A nanobody against an archease domain-containing protein

The target is the archease domain-containing protein from Fervidobacterium thailandense: MFKDISHTADLAYEVVCRDGEELLKDVIEIVRTHTEFQEEAVRGKNGAKVQKSKRKCYNKLRNLDNVDEDLLFDIVNEIILIIDTGYFPTKVEGTCVYFESRKAVCRLKALTYHMLTIEKEGDNFRIRMVFDV
The starting nanobody, with residues numbered sequentially along the chain: DVQLVESGGGSVQAGGSLRLSCAASGRTSSILMMAWFRQAPGKEREFVVAIRWKGGSPSYADSVKGRFTISVDNAKDTVYLQMNSLKPEDTAVYYCAALARDADGLGSERYWGLGTQVTVSS

Predicted starting complex, target first:
């Protein structure tokens, strides 16, 4: 007797960044890499962008020395939840993420606590993230 | 395997208050994070607030910060959304959402409630 125990593939990323802005830029690029868009963004005749956008600011990321695994878990999973409702992160300024209304399917289900770390290395921070897919 | 039931919606005048509840049942020990979203007629669902199931600091959308407060009662497996200083633009169906580990513990799933209507008249 034997049993197939194969399950979801995990995806692991290592991020090296100097500050929260760089961290957020890397996070939204990781998310974008695993996202299929249902339709392209459309601009109007005069170059006007798609109308619906939202902003979420993460002021606790201004100083990565004060960031722990719980905060990383909360922020990244919040972004994934927001994508599930049809808002996709397109821009970062400071520690603020800008979301635009855009239909998308993201393969990342959650950031997990498994091997989740943030460590200071000189002027940089090294962050390890493992995602369920 | 996780069910979410919202309640507490209704009609109020601008400036009023409402308190929403989301009762979780089933495999509630697997819940990692709870959130509220809302959807106005003809609009897409938007984020309101999220909080880690155990010991988390809440994270609010800018549009509700200072007016809405989320709390968790783990003894009752329930989250609450206290909504104060309500505005007509808060009119929406409010949905509870959960991020939870699935039954085999190797993956995660997202669960949604059916929603509760909040109407704020001017």
């Amino acid at each position: 007797m034997f049993k197939d125990i194969s399950h979801t593939a995990d995806l692991a990323y290592e991020v090296v960044c100097r500050d929260g802005e760089e961290l957020l830029k890397d996070v939204i690029e990781i998310v974008r890499t695993h996202t299929e868009f249902q339709e392209e963004a459309v601009r109007g005749k005069n170059g006007a962008k798609v109308q619906k956008s939202k902003r979420k600011c993460y002021n606790k990321l201004r100083n990565l020395d004060n960031v722990d695994e719980d905060l990383l878990f909360d922020i990244v999973n919040e972004i994934i939840l927001i994508i599930d409702t049809g808002y996709f992160p397109t821009k970062v300024e400071g520690t603020c993420v800008y979301f635009e209304s855009r239909k998308a399917v993201c393969r990342l289900k959650a950031l997990t606590y498994h091997m989740l770390t943030i460590e200071k290395e000189g002027d940089n921070f090294r962050i390890r993230m493992v995602f369920d897919v | 395997d996780v069910q979410l039931v919202e309640s507490g919606g209704g009609s109020v005048q601008a400036g009023g208050s409402l308190r929403l509840s989301c009762a979780a049942s089933g495999r509630t020990s697997s819940i990692l994070m709870m959130a509220w979203f809302r959807q106005a007629p003809g609009k897409e669902r938007e984020f309101v607030v999220a909080i880690r199931w155990k010991g988390g600091s809440p994270s609010y959308a800018d549009s509700v910060k200072g007016r809405f407060t989320i709390s968790v009662d783990n003894a009752k497996d329930t989250v609450y959304l206290q909504m104060n200083s309500l505005k007509p633009e808060d009119t929406a169906v409010y949905y509870c959402a959960a991020l939870a580990r699935d039954a085999d513990g190797l993956g995660s799933e997202r669960y949604w409630g059916l929603g509760t209507q909040v109407t704020v008249s001017s």
The structures and the effects on binding described here are all computed; they are plausible, but nobody has measured them.

Trial 1 combines three mutations, Arg52Lys, Ser57Arg and Asp104Tyr. Judged against the starting design, the variant's predicted hold on the target is looser, so none of them is kept. In the starting design, Arg52, in the second binding loop (CDR2), lies against target Asp70, Phe73 and Asp74 and forms salt bridges with both aspartates. Ser57, in the same loop, only grazes target Lys60 and Asp74, and Asp104, in the third loop (CDR3), has no steady contact. The model doesn't place the variant confidently, so its new contacts are unknown. One possible reason for the loss is that Ser57Arg brings a positive charge close to target Lys60, which is also positive.

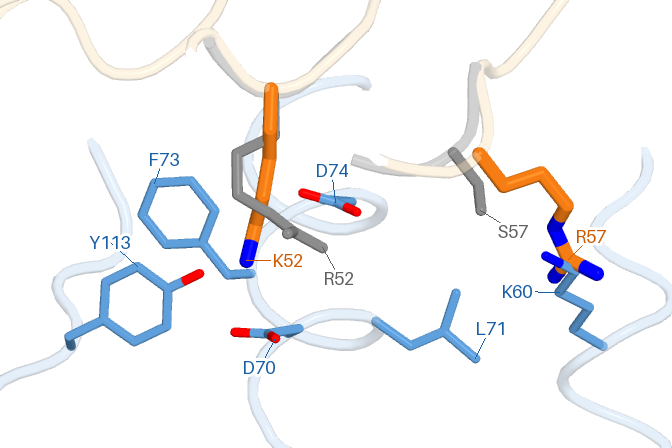
Arg52Lys and Ser57Arg laid onto the earlier design's pose, with the old side chains in gray, the new ones in orange and target residues including Lys60, Asp70, Phe73 and Asp74 in blue. Only one of the repeated predictions is pictured each time, with dashes for its possible hydrogen bonds; the discussion ignores those that don't recur across predictions.

Trial 2 carries Ala35Asp, Arg52Lys and Ser108Asp. If I had to sum up the combination in a word, it'd be worse, at least as predicted, and the starting design remains the reference. Ala35, in the first loop (CDR1), lightly touches target Leu81, while Ser108, in CDR3, hydrogen-bonds to target Asp132. Arg52 again gives up its place beside the two aspartates to lysine. No reliable pose comes out for the variant. Ser108Asp probably hurts, since it sets a negative charge near target Asp132, which is negative too.

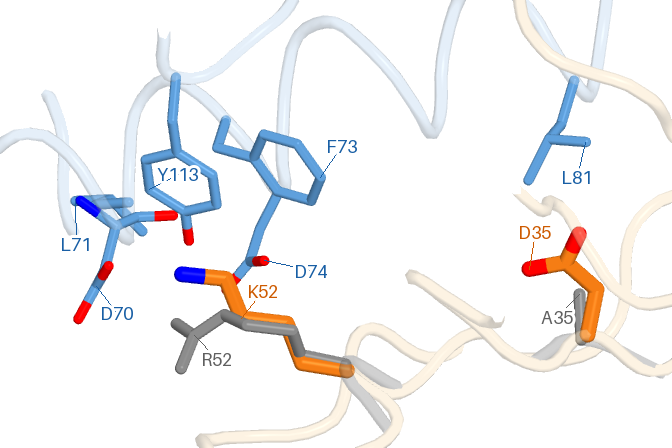
Arg52Lys and Ala35Asp laid onto the earlier design's pose, near target Asp70, Phe73, Asp74 and Leu81.

Trial 3 tests Arg52Val, Gly107Ala and Arg110Leu. Versus the best design so far, still the starting one, the variant is probably the weaker binder, and it is dropped. Arg110, in CDR3, packs against target Leu81 and Asp84 and forms a salt bridge with Asp84. Gly107, close by in the same loop, makes only slight contact with target Thr8 and Asp132. Valine and leucine carry no charge, so the variant can't form the salt bridges that Arg52 and Arg110 make with the target's acids. That loss likely contributes, although the variant's own pose is uncertain.

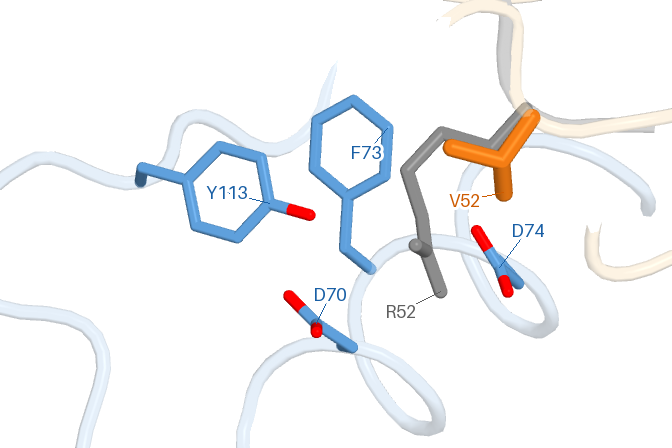
Arg52Val laid onto the earlier design's pose, beside target Asp70, Phe73, Asp74 and Tyr113.

Trial 4 brings together Met33Tyr, Ala50Leu and Arg52His. If this variant is tested, it should come out behind the best design so far, so the starting design stands. Met33, in CDR1, packs on target Asp74, Asn77 and Leu81, and Ala50, in CDR2, just brushes target Glu78. All three replacements leave the modelled interface unresolved. Histidine is mostly uncharged at neutral pH, so a weaker attraction to Asp70 and Asp74 is a reasonable suspicion, but the bulkier residues at 33 and 50 could matter as well.

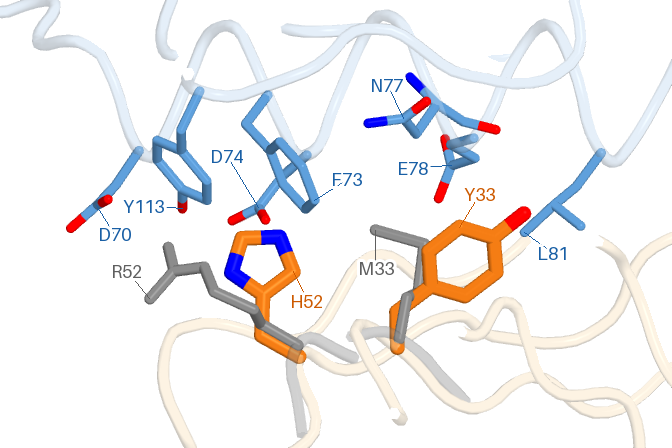
Arg52His and Met33Tyr laid onto the earlier design's pose, with target Asp70, Phe73, Asp74, Asn77 and Leu81 among the residues drawn.

Trial 5 leaves Arg52 alone and makes Met33Phe, Leu106Val and Gly107Tyr. It is this trio that is being evaluated, and the resulting binder is, by prediction, a looser binder of the target than the best design so far. The mutations are not adopted. Leu106, in CDR3, packs on target His7 before the change, and Met33 and Gly107 have the contacts already described. Phenylalanine and valine are both still nonpolar, so lost greasiness is a poor explanation. Swapping glycine for the much larger tyrosine at 107 may be the harder change to accommodate, but without a dependable pose this stays open.

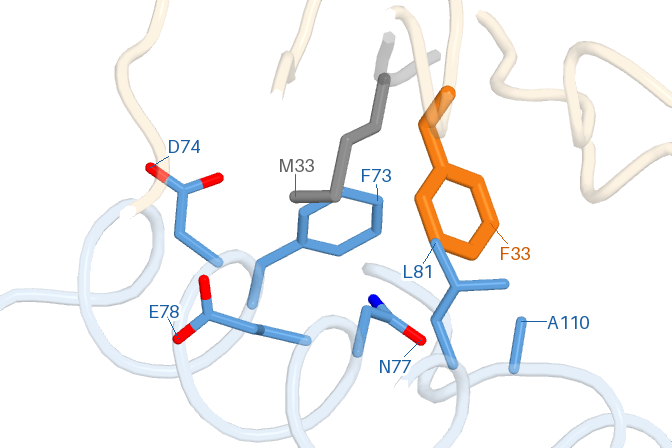
Met33Phe, near target Phe73, Asp74, Asn77 and Leu81.

Trial 6 introduces Ile31Leu, Ser108Thr and Arg110Lys. If the binder is given these mutations, it will likely bind the target better, and all three are carried forward. Thr108 keeps the hydrogen bond to target Asp132, adds one from its own backbone to the same residue, and packs on target Ala110. Lys110 keeps both the packing on Leu81 and Asp84 and the salt bridge with Asp84. Residue 31, in CDR1, has no steady contact before or after, and Met33 loses its packing on Leu81. Threonine's extra methyl group may help at 108, but the three changes came together and the credit can't be divided.

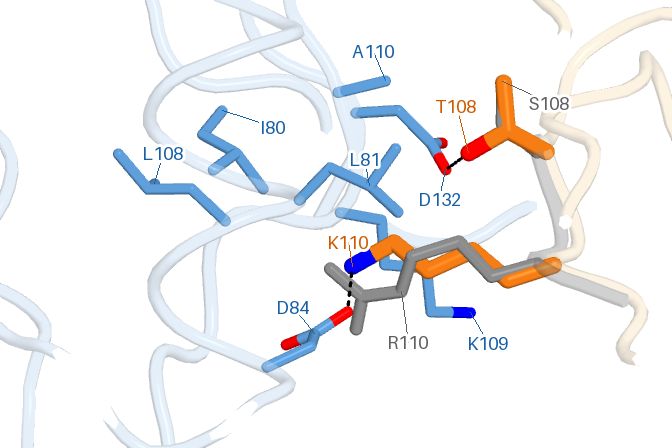
Arg110Lys and Ser108Thr, with target Leu81, Asp84, Ala110 and Asp132 among the residues drawn.

Trial 7 adds Arg52Ile, Ser59Asn and Leu99Tyr to that design. Judged against the best design so far, the variant's predicted hold on the target is far looser, and the mutations are discarded. Arg52 now packs on target Asp70 and Asp74, with its salt bridge to Asp74. Ser59, in CDR2, hydrogen-bonds to target Lys56 and Glu78, and Leu99, in CDR3, packs on target Asn77 and Ala110. The variant has no trustworthy pose. Isoleucine can't replace arginine's charge opposite the aspartates, which probably accounts for part of the drop.

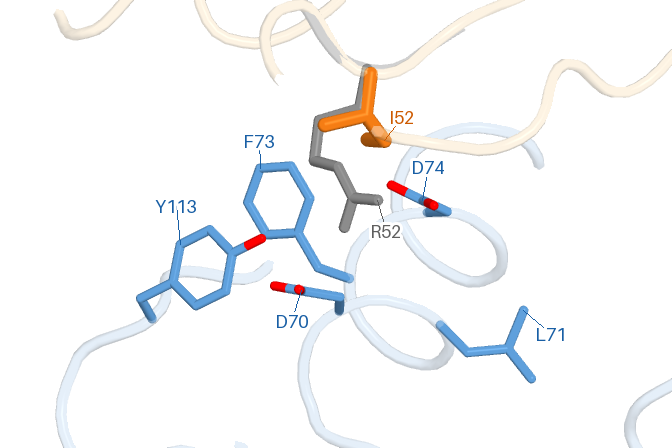
Arg52Ile laid onto the earlier design's pose, near target Asp70, Leu71, Phe73, Asp74 and Tyr113.

Trial 8 makes Arg52Asn, Gly107Trp and Thr108Lys. If I had to sum up this set in two words, they'd be far worse, again as a prediction, so the design from trial 6 is retained. Thr108 gives up its packing on Ala110 and its hydrogen bonds to Asp132. Lysine there might look attractive, being opposite in charge to that aspartate, yet the combination fails. Asparagine at 52 is uncharged and tryptophan at 107 is very large, and either could outweigh any gain; the contacts don't say which.

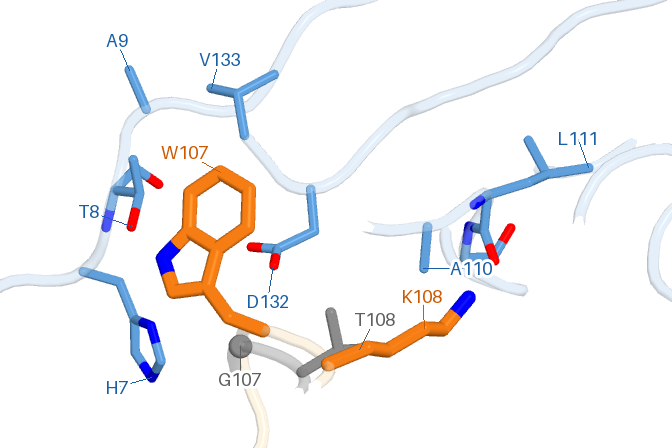
Thr108Lys and Gly107Trp laid onto the earlier design's pose, with target His7, Thr8, Ala110 and Asp132 among the residues drawn.

Trial 9 pairs Arg52His with two CDR3 mutations, Gly105Asp and Gly107Ala. Versus the best design so far, the variant is probably much the weaker binder, and nothing is carried over. Gly105 has no steady contact with the target, and Gly107 only skims Asp132. The clearest loss is once more at 52, where a mostly neutral histidine replaces the arginine paired with target Asp74. The model can't say how the altered loop settles.

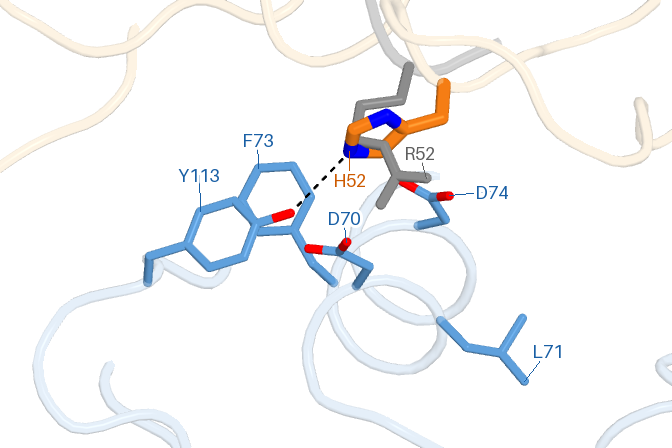
Arg52His, beside target Asp70, Phe73, Asp74 and Tyr113.

Trial 10 consists of Arg52Val, Leu99Arg and Leu106Ile. If it is tested, it should come out well behind the best design so far, which is unchanged. Leu106 merely touches target Asp132 by this stage, and isoleucine is a close relative, so that mutation is an unlikely culprit. Leu99Arg puts a charged side chain where a nonpolar one packs on Asn77 and Ala110, and this is a plausible source of trouble alongside the lost charge at 52.

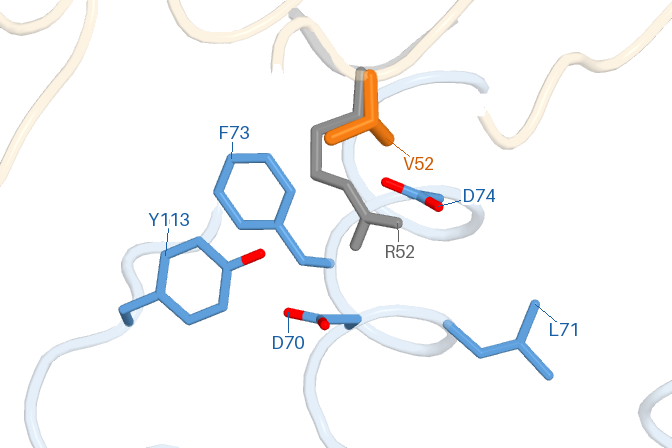
Arg52Val laid onto the earlier design's pose, near target Asp70, Phe73, Asp74 and Tyr113.

Trial 11 applies Lys54Arg, Leu106Gln and Lys110Arg. It is this combination that is being evaluated, and the resulting binder is predicted to be a tighter binder of the target than the best design so far. All three mutations are kept. Arg110 holds the packing and salt bridge that Lys110 had and adds a hydrogen bond to the backbone of target Lys109. Binder residue 54, in CDR2, has no steady contact either way, and Gln106 touches the target only lightly. Elsewhere, Arg52 gains a hydrogen bond to target Tyr113, while Leu32 loses its packing on Phe73. The added bond at 110 may help, but the trial doesn't isolate it.

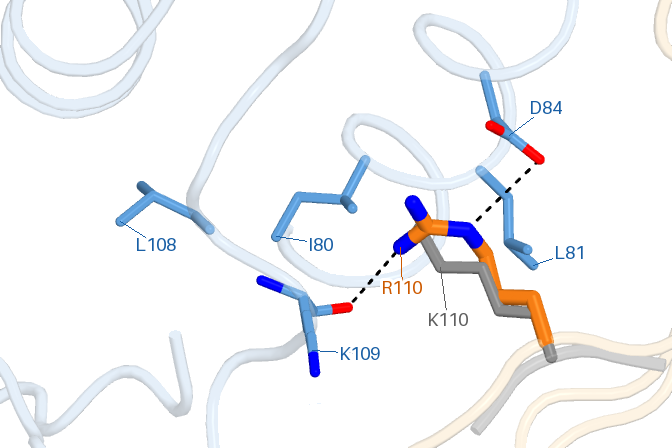
Lys110Arg, near target Leu81, Asp84 and Lys109.

Trial 12 tries Ala35Gly, Ala50Met and Gly107Glu. If the binder is given these mutations, it will likely bind the target far worse, so the design from trial 11 stays in place. All three original residues make only light contact, with target Leu81, Glu78 and Asp132 respectively. Glu107 would bring a negative charge towards Asp132, and repulsion between the two is the likeliest simple reason. The variant's pose is not reliable enough to check.

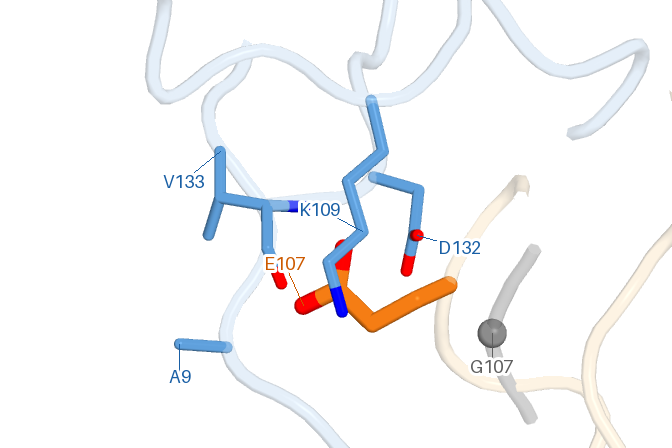
Gly107Glu laid onto the earlier design's pose, near target Ala9, Lys109, Asp132 and Val133.

Trial 13 contains Ser29Phe, Arg101Lys and Arg110Lys, the last returning position 110 to lysine. Judged against the best design so far, the variant's predicted hold on the target is firmer, and the three mutations are taken up. Lys110 retains the packing on Leu81 and Asp84, the salt bridge with Asp84 and the hydrogen bond to the backbone of Lys109, and now packs on Lys109 as well. Residues 29 and 101 have no steady contact before or after. Leu32 regains its packing on Phe73, but Arg52 loses its hydrogen bond to Tyr113. These mixed contacts don't show which mutation matters.

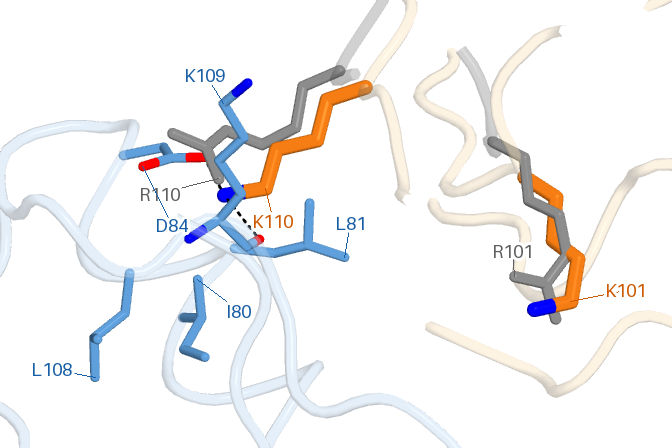
Arg110Lys and Arg101Lys, with target Leu81, Asp84 and Lys109 among the residues drawn.

Trial 14 has Arg52Gln, Ser59Ala and Leu99Phe. If I had to sum it up briefly, it'd be much worse, going by the prediction, and the mutations are rejected. Glutamine is polar but uncharged, so it can't keep the salt bridge with target Asp74, and alanine has no hydroxyl with which to maintain Ser59's hydrogen bonds to Lys56 and Glu78. Those losses of polar contact probably add up, though Phe99 may contribute too.

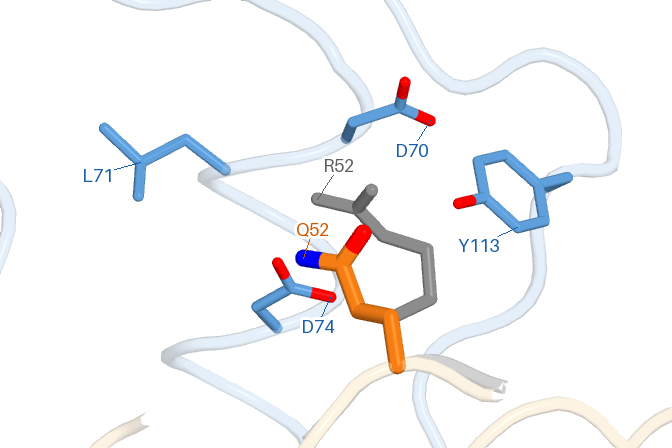
Arg52Gln laid onto the earlier design's pose, beside target Asp70, Leu71, Asp74 and Tyr113.

Trial 15 changes the same three positions differently, with Arg52Glu, Ser59Gly and Leu99Asn. Versus the best design so far, the variant is probably a far weaker binder, and the design from trial 13 is kept. Glutamate reverses the charge at 52, so attraction to target Asp70 and Asp74 should become repulsion. Gly59 also lacks a side chain to hydrogen-bond with Lys56 and Glu78, and Asn99 is polar where leucine packed.

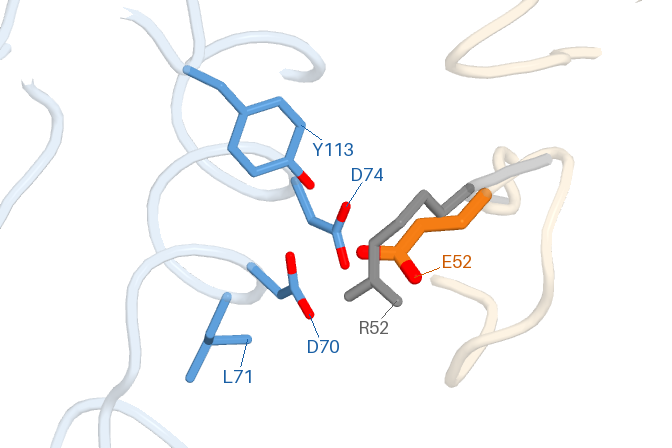
Arg52Glu laid onto the earlier design's pose, beside target Asp70, Leu71, Asp74 and Tyr113.

Trial 16 joins Met33Glu, Ala35Val and Glu109Gln. If this variant is tested, it should come out well behind the best design so far, and it is set aside. Met33 packs on target Phe73, Asp74 and Asn77 at this point, while Glu109, in CDR3, has no steady contact. A negative charge at 33 would sit near Asp74 and probably be repelled. Valine at 35 is only modestly larger than alanine, but its share of the loss can't be separated.

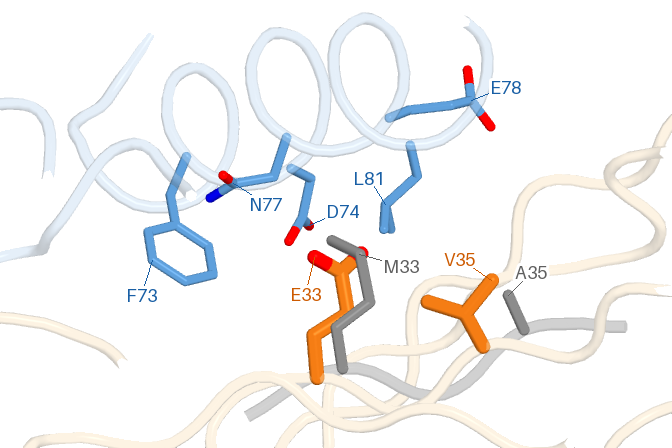
Met33Glu and Ala35Val, near target Phe73, Asp74, Asn77 and Leu81.

The best design overall is the one from trial 13, predicted to bind far better than the start. It carries Ser29Phe, Ile31Leu, Lys54Arg, Arg101Lys, Leu106Gln, Ser108Thr and Arg110Lys: DVQLVESGGGSVQAGGSLRLSCAASGRTFSLLMMAWFRQAPGKEREFVVAIRWRGGSPSYADSVKGRFTISVDNAKDTVYLQMNSLKPEDTAVYYCAALAKDADGQGTEKYWGLGTQVTVSS

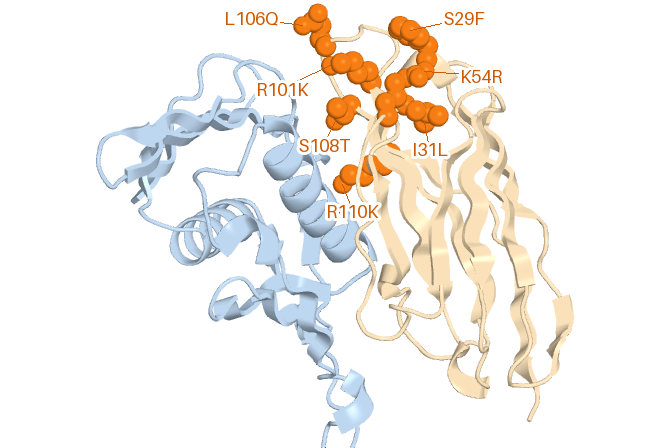
The whole final complex, with the target in pale blue, the binder in pale orange and the side chains that differ from the start as orange spheres.

What this target wants, as far as the predictions go, is a binder that matches its charges around a nonpolar middle. Position 52 faces target Asp70 and Asp74, and the predictions favor arginine there. Lysine, histidine, asparagine, glutamine, valine, isoleucine and glutamate all appear only in losing combinations, so positive charge alone may not be enough, though no trial changes 52 by itself. Position 110 faces Asp84 and does well with either lysine or arginine; leucine appears only in a losing set.

Between these charged contacts, methionine at 33 and leucine at 99 supply nonpolar packing. Aromatic or charged replacements at either position, and asparagine at 99, all come in weaker variants. Serine at 59 is worth keeping for its hydrogen bonds to Lys56 and Glu78, and threonine at 108 for its contacts with Ala110 and Asp132. In the framework, Glu46 and Asp62 pair with target Lys54 and Arg55, which favors keeping acids there, although neither was varied.

The predictions advise against adding negative charge near Asp74 or Asp132, and against filling the lightly touching positions 35, 50 and 107, where every substitution tried belongs to a losing set. Since the mutations always came in threes, these are preferences to test one at a time, not settled rules.